# Mutating an antibody Fv against regulatory protein Spx

Target, bacterial regulatory protein Spx: MKVLFIEYPKCSTCQKAKKHLLSLGVEVEARHIVEDTPSVEELTAWWKRSGLPLKKFFNTSGNLYKELHMKERLPLMSEEEQLKLLSEHGMLIKRPLLVTEQVVLVGFKEENYTNLCSQS

Starting heavy (HC) and light (LC) chains, each numbered sequentially: VH: EVQLVQSGAEVKKPGASVKVSCKASGYTFIFDDMHWVRQAPGQGLEWIGGILLIKGKIIYRRKFQGRVTMTADTSTSTVYMELSSLRSEDTAVYYCARASGFDLAYWGQGTLVTVSS VL: DVQVTQSPSSLSASVGDRVTITCRSSQSLYLSDGFDALSWYLHKPGKAPQLLIYEADTRASGVPDRFSGSGSGTDFTLTISSLQPEDFATYYCMQLMNLRATFGQGTKVEIK

Predicted structure:
């Protein structure tokens, strides 16, 4: 099983998630969320594949979220505008992202990683 | 694409005022944090003030408080900086810049303001 | 108010030299989600300033990998690993938080 893992390497949550993911024996392609930020096209596809509200892709506890005043901005933004903004600011994106052909997981929950990677 | 296009060079006498414009395009204007920065000859970069459009909040550097006014016109996507009671030491290139969170990633081309008697 | 102070104010160097410039902040710039809110700029006469490094250690798009940023909290460094002719310029560190920005005094890098 080959998965795309979108991470910020200095983030402790991403470090824990990567360690767990590697212990599951899957082939991991790691990608830096800031140095190689997902495009609008990638984020759109992953959002739809995730089945989650777009707001779940925002790092709402993050300092960039606060500095950009996103609590006030988000209600005024279209989905197209939101996706563009996420593609411009890697630190605004909720991390890690685990991307497969079938599923996108946002953030880290150990049981969700285990369940996904143990299937077929 | 994000562009910041500033008004042209100005020559002013001491005691006058100058108003520099900065027109934004390629993004929804009201979401911008816009800043003004200047560089006088032989000097470093000096922050003047910032405007948070969505909340209408403005902060000026204390040195400029009382002489500077920043405004915006959302219908034309334009930010203005007006500096009054001009002195020769106000001779500088004035830049607008769009904040990208904790940094100034996008800059206007600069506007030379010359104050001479 | 947060102050940032650069050192040195100027330096002379040759093409190929390794150059380091330091920036010290009067307050910690470390953010709880794992990065520092410090950026580095290059400025040449007649041109707008150019963002080089943001979040203390991340290169802006199109910036050559000879430029690197490091440090955390109050002490930061910009390094140019092998100085090129186009790198002779003035360099600035800057912090921006809560709509308020502060630039360092600048470091002029000149040909030796």
């Amino acid at each position: 099983m080959k998965v795309l893992f979108i991470e910020y390497p200095k983030c402790s949550t991403c470090q824990k998630a990567k360690k767990h993911l590697l212990s599951l024996g899957v082939e991991v392609e790691a990608r830096h969320i800031v140095e190689d930020t997902p495009s609008v096209e990638e984020l759109t596809a992953w959002w739809k594949r995730s089945g989650l509200p777009l707001k779940k892709f925002f790092n709402t506890s993050g300092n960039l979220y606060k500095e950009l005043h996103m609590k006030e901005r988000l209600p005024l933004m279209s989905e197209e505008e939101q996706l563009k903004l996420l593609s411009e600011h890697g630190m605004l994106i909720k991390r890690p992202l685990l991307v497969t052909e079938q599923v996108v997981l946002v953030g880290f929950k150990e049981e969700n990683y285990t369940n996904l990677c143990s299937q077929s | 694409e994000v562009q910041l296009v500033q008004s042209g060079a100005e020559v002013k006498k001491p005691g006058a005022s100058v108003k520099v414009s900065c027109k934004a395009s390629g993004y929804t204007f009201i979401f911008d944090d816009m800043h003004w920065v200047r560089q006088a000859p032989g000097q470093g970069l000096e922050w003047i003030g910032g405007i948070l459009l969505i909340k209408g909040k403005i902060i000026y550097r204390r040195k400029f408080q009382g002489r500077v006014t920043m405004t915006a016109d959302t219908s034309t996507s334009t930010v203005y900086m007006e500096l009054s009671s001009l002195r020769s030491e106000d001779t500088a290139v004035y830049y607008c810049a769009r904040a990208s969170g904790f940094d100034l990633a996008y800059w206007g081309q600069g506007t030379l303001v010359t104050v001479s008697s | 108010d947060v102050q940032v102070t650069q050192s040195p104010s100027s330096l002379s160097a040759s093409v190929g030299d390794r150059v380091t410039i330091t920036c010290r902040s009067s307050q910690s710039l470390y953010l709880s989600d794992g990065f520092d809110a410090l950026s580095w700029y290059l400025h040449k006469p007649g041109k707008a300033p150019q963002l080089l490094i943001y979040e203390a250690d991340t290169r802006a798009s199109g910036v050559p990998d000879r430029f690197s940023g490091s440090g955390s909290g109050t002490d930061f460094t910009l390094t140019i690993s092998s100085l090129q002719p186009e790198d002779f310029a003035t360099y600035y560190c800057m912090q921006l938080m809560n709509l308020r920005a502060t630039f360092g005094q600048g470091t002029k890098v000149e040909i030796k």

Nothing was measured in a laboratory; all structures and binding effects are computed predictions.

## CDR-L1 and the Spx surface around N63

Step 1 made LC D33S in CDR-L1. The aspartate had rested against Spx G62 and N63 and hydrogen-bonded to both the side chain and backbone of N63, while its own backbone bonded to Spx R95. Carrying this mutation, the antibody was predicted to attach less firmly than its parent, the best design so far, which was kept. The variant could not be placed reliably, but serine was probably too short to reproduce the carboxylate's hydrogen bonds.

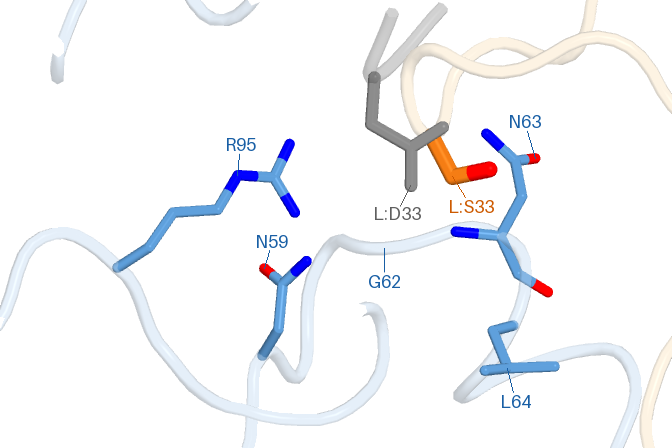
LC D33S is laid onto the parent's pose, with the old side chain gray, the new one orange, and Spx residues including G62, N63 and R95 blue. Throughout, dashed lines are the polar contacts of just the one model drawn; a bond that most other predictions lack is treated as absent in the text.

Step 2 combined LC D33Y with LC F35I, replacing the same aspartate and a phenylalanine that lay against Spx M91. As a result, predicted affinity decreased, and both mutations were dropped. No dependable structure emerged. Tyrosine may have crowded a polar site, or isoleucine may have covered the methionine less well than a flat ring, but their effects could not be separated.

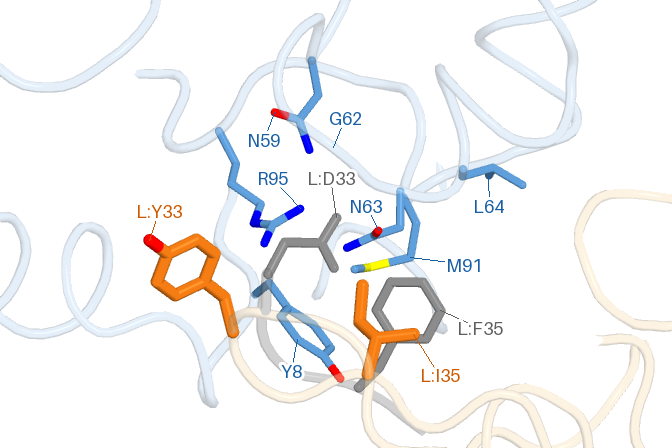
LC D33Y and LC F35I are overlaid on the parent's pose near Spx N63, M91 and R95.

## The LC framework, CDR-H3 and CDR-L1

Step 3 introduced LC Y54E at a framework tyrosine that only grazed Spx V34. Its computed effect on binding was unfavorable, and the parent stayed. The new geometry was uncertain, and so faint a contact hardly explained the loss. The ring may have supported neighboring loops in a way that a flexible, charged glutamate could not.

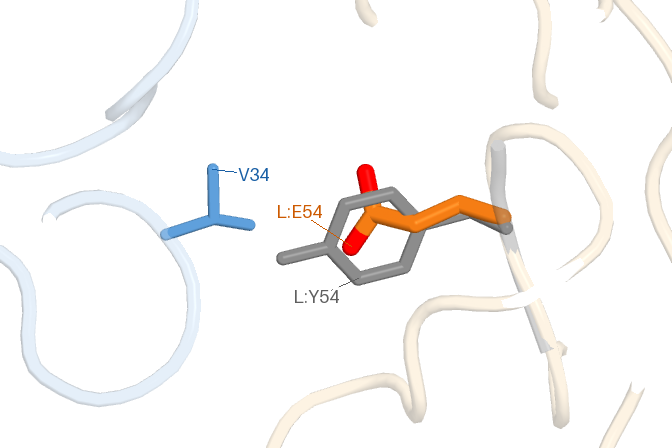
LC Y54E is superimposed on the parent's pose beside Spx V34.

Step 4 placed HC G101E in CDR-H3, where the glycine had brushed Spx L64, E67 and L68. For predicted binding, the mutation was harmful, and it was discarded. The model settled on no clear arrangement. A glutamate would plausibly lack room so close to the target's helix, and it could also repel Spx E67.

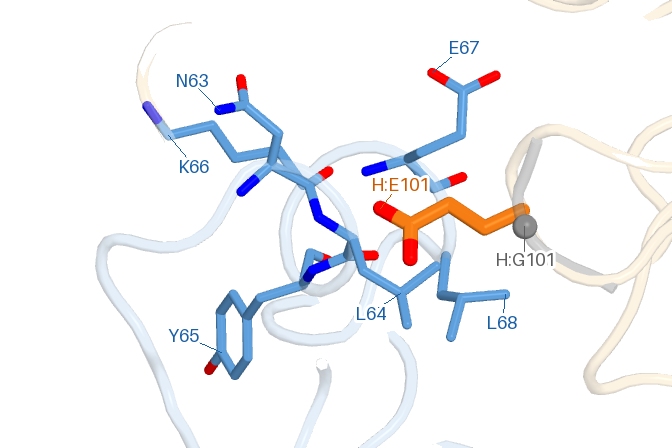
HC G101E is laid onto the parent's pose alongside Spx L64, E67 and L68.

Step 5 tried LC D33H, again replacing the aspartate bonded to Spx N63. With it, the antibody formed a modelled interaction weaker than the parent's, so the aspartate remained. The new contacts were unresolved. Histidine can form hydrogen bonds, but its bulkier, mostly neutral ring probably could not present them as a carboxylate does.

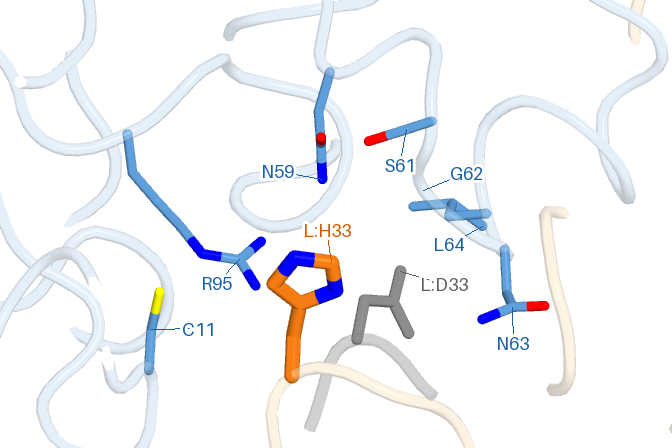
LC D33H is overlaid on the parent's pose among Spx G62, N63, L64 and R95.

Step 6 paired HC S100K with HC G101L. The serine had hydrogen-bonded to Spx H89, and the glycine had sat lightly against Spx L64, E67 and L68. Expected affinity after these mutations was reduced, and neither was kept. No trustworthy pose was obtained. Both enlarged CDR-H3, so crowding was a reasonable guess, although losing the serine's hydrogen bond could also have mattered.

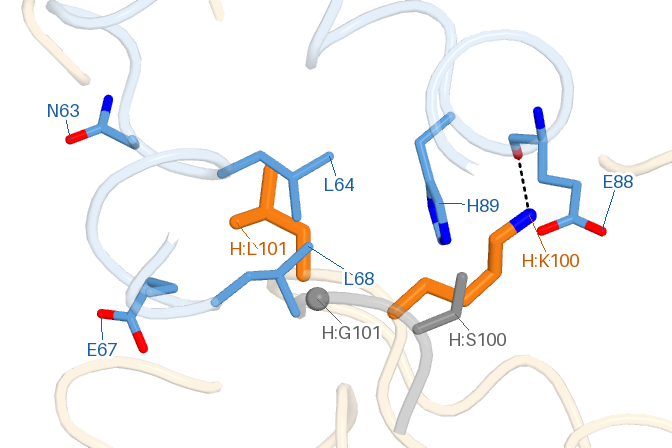
HC S100K and HC G101L appear with Spx L64, E67, L68 and H89.

## The loops facing Spx N63 to H69

Step 7 made LC M97G in CDR-L3, removing a methionine that had only marginal contact with Spx E67. Carrying it, the antibody was predicted to attach more firmly, and this variant became the parent.

The glycine also scarcely reached Spx E67, and the contacts changed elsewhere. HC D33, in CDR-H1, now lay against Spx H69 and hydrogen-bonded to it, while coming close to the like charge of Spx E67. HC I54 lost its contact with Spx L76. Removing the methionine may have let the loops settle differently, which would explain how an LC mutation altered HC contacts.

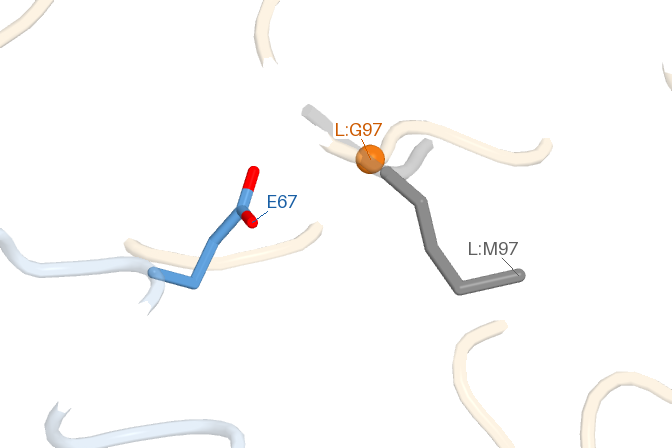
LC M97G is shown next to Spx E67.

Step 8 introduced HC F102S, replacing a CDR-H3 ring that lay across Spx N63, L64 and E67. As a result, predicted affinity decreased sharply, and the phenylalanine stayed. The variant had no convincing placement. A small hydroxyl side chain presumably could not cover the helix or shield Spx L64 from water as the ring had.

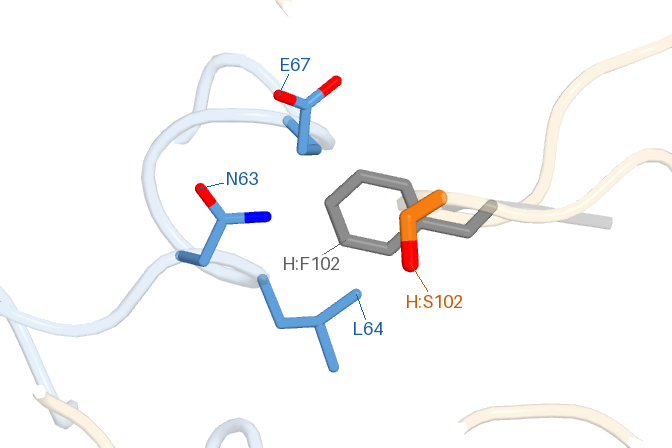
HC F102S is shown with Spx N63, L64 and E67.

Step 9 tested LC D33L. In this parent, the aspartate had its earlier contacts plus a hydrogen bond to the backbone of Spx L64. The computed effect on binding was strongly unfavorable, and the mutation was rejected. Its contacts could not be assigned. Leucine roughly resembles aspartate in shape, but its side chain cannot hydrogen-bond, suggesting that filling the space was not enough.

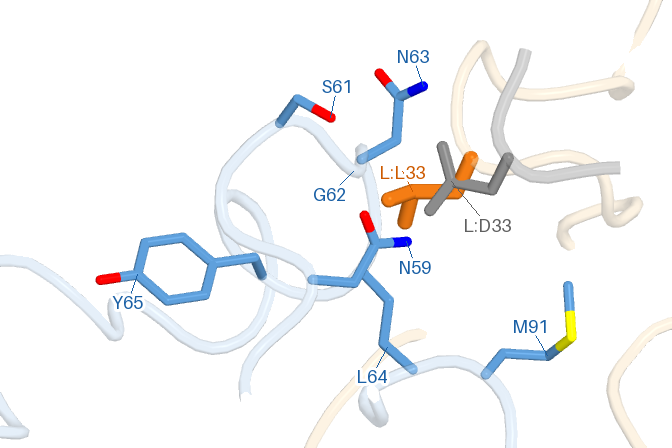
LC D33L is superimposed on the parent's pose near Spx G62, N63 and L64.

Step 10 made LC G97R at the newly installed glycine, which lay just within reach of Spx E67. For predicted binding, arginine was harmful, so glycine was retained. A salt bridge to that glutamate might have seemed possible, but no reliable structure supported one. Since glycine outranked both methionine and arginine, the position probably had little room for a long side chain.

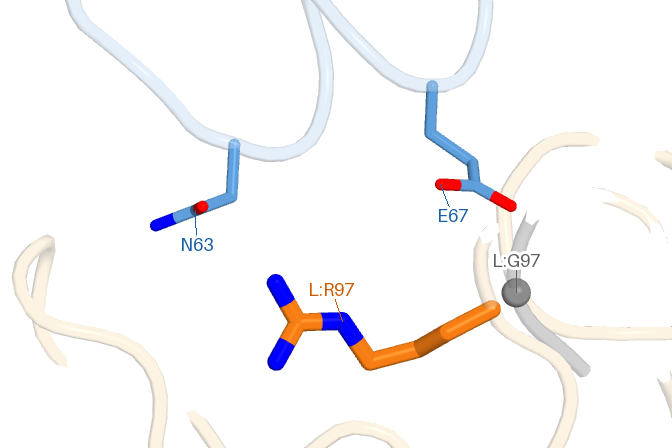
LC G97R is drawn beside Spx N63 and E67.

Step 11 introduced HC D33I. This CDR-H1 aspartate had touched and hydrogen-bonded to Spx H69 while sitting near Spx E67. With isoleucine, the antibody formed a modelled interaction far stronger than the parent's, and the mutation was carried forward.

The new side chain only skimmed Spx E67, L68 and H69. The hydrogen bond to that histidine disappeared, and Spx R73 lost both a salt bridge with HC D32 and a hydrogen bond to the backbone of HC F31. Relief of charge repulsion, together with the lower cost of burying a nonpolar group, probably outweighed these losses.

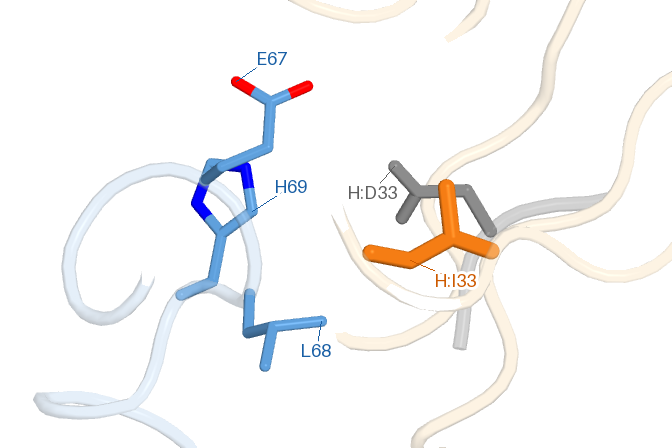
HC D33I is shown facing Spx E67, L68 and H69.

Step 12 made LC D33N, where the aspartate still lay against Spx G62 and N63 and formed hydrogen bonds with Spx N63 and R95. Expected affinity after this mutation was greatly reduced, and the parent was kept. The resulting pose was uncertain. Asparagine preserves size but removes the charge and swaps a hydrogen-bond acceptor for a donor, so the site appeared to depend on the carboxylate itself.

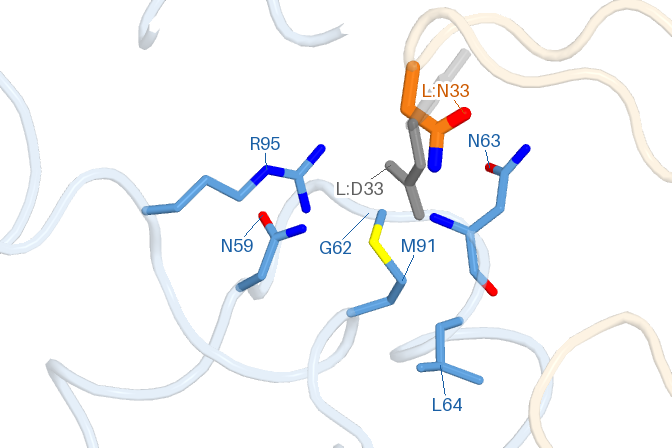
LC D33N appears among Spx G62, N63, L64 and R95.

## CDR-H1 and the other contact loops

Step 13 combined HC Y27Q with LC N98E. The tyrosine had leaned on Spx K84, and the asparagine's backbone had hydrogen-bonded to Spx E67. Carrying both, the antibody was predicted to attach more firmly, and it became the parent.

HC Q27 made only glancing contact with Spx R73, while LC E98 kept the backbone bond, which does not require a particular side chain. These contacts did not explain the gain, and neither mutation could be credited alone.

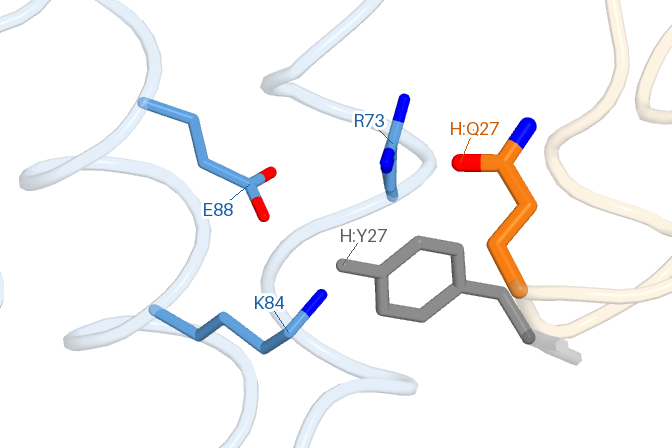
HC Y27Q is shown with Spx R73, K84 and E88.

Step 14 tried LC D33F, replacing the aspartate that nestled against Spx G62 and bonded to Spx N63 and R95. As a result, predicted affinity fell steeply, and the mutation was dropped. No credible bound arrangement was found. Phenylalanine probably added too much bulk while offering nothing in place of the side-chain hydrogen bonds.

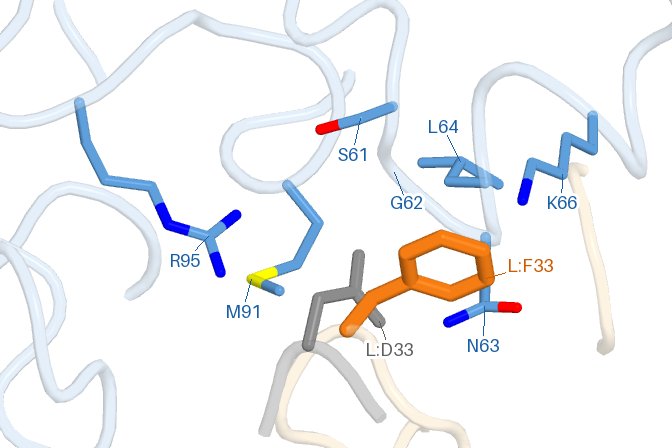
LC D33F is laid onto the parent's pose near Spx G62, N63, L64 and R95.

Step 15 paired HC I33H with HC S100K. In this parent, the isoleucine rested on Spx L68, and the serine only brushed Spx L64, L68 and H89. The pair's computed effect on binding was strongly unfavorable, and the parent stood.

HC H33 lay against Spx E67 instead, and HC K100 against Spx H89. Elsewhere, HC T28 lost its hydrogen bond to Spx E81, and HC I54 its contact with Spx E72. The new side chains may have shifted the HC across the target. HC S100K had appeared in two losing pairs but never alone, so its share remained unknown.

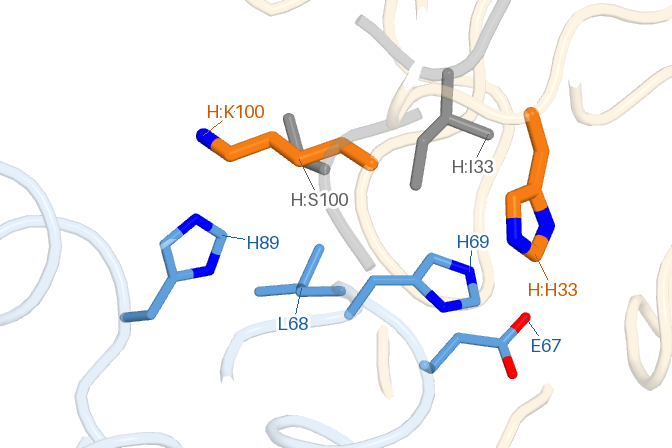
HC I33H and HC S100K are drawn with Spx E67, L68, H69 and H89.

## The interface as a whole

The best design carried HC Y27Q, HC D33I, LC M97G and LC N98E, and ranked far above the starting antibody in predicted binding.

Its sequence: VH: EVQLVQSGAEVKKPGASVKVSCKASGQTFIFDIMHWVRQAPGQGLEWIGGILLIKGKIIYRRKFQGRVTMTADTSTSTVYMELSSLRSEDTAVYYCARASGFDLAYWGQGTLVTVSS VL: DVQVTQSPSSLSASVGDRVTITCRSSQSLYLSDGFDALSWYLHKPGKAPQLLIYEADTRASGVPDRFSGSGSGTDFTLTISSLQPEDFATYYCMQLGELRATFGQGTKVEIK

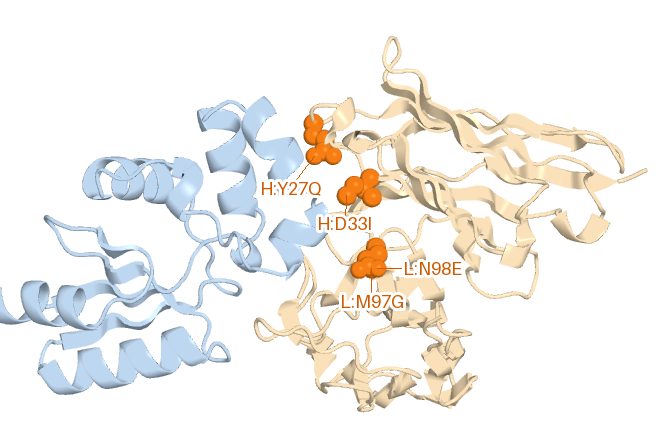
The whole final complex shows Spx in pale blue and the antibody in pale orange, with side chains that differ from the start as orange spheres.

The predictions favored a binder built around Spx G62 to H69. They preferred aspartate at LC 33, bonded to Spx N63, over every replacement tried, and a phenylalanine ring over serine at HC 102. At HC 33 they preferred nonpolar isoleucine, beside Spx L68, to an acid near Spx E67. Glycine suited LC 97 and HC 101, while HC Q27 and LC E98 were supported only as a pair.

Around this center, HC F31 covered Spx R73, L76 and M77, HC L52 met Spx H69, and LC F35 met Spx M91. Salt bridges joined HC K55 to Spx E72 and LC D57 to Spx K10, although none of these surrounding positions was mutated alone. Overall, the predictions favored keeping the LC 33 carboxylate and the rings at HC 102 and LC 54, while avoiding acids at HC 33 and HC 101 and long side chains at the two glycines.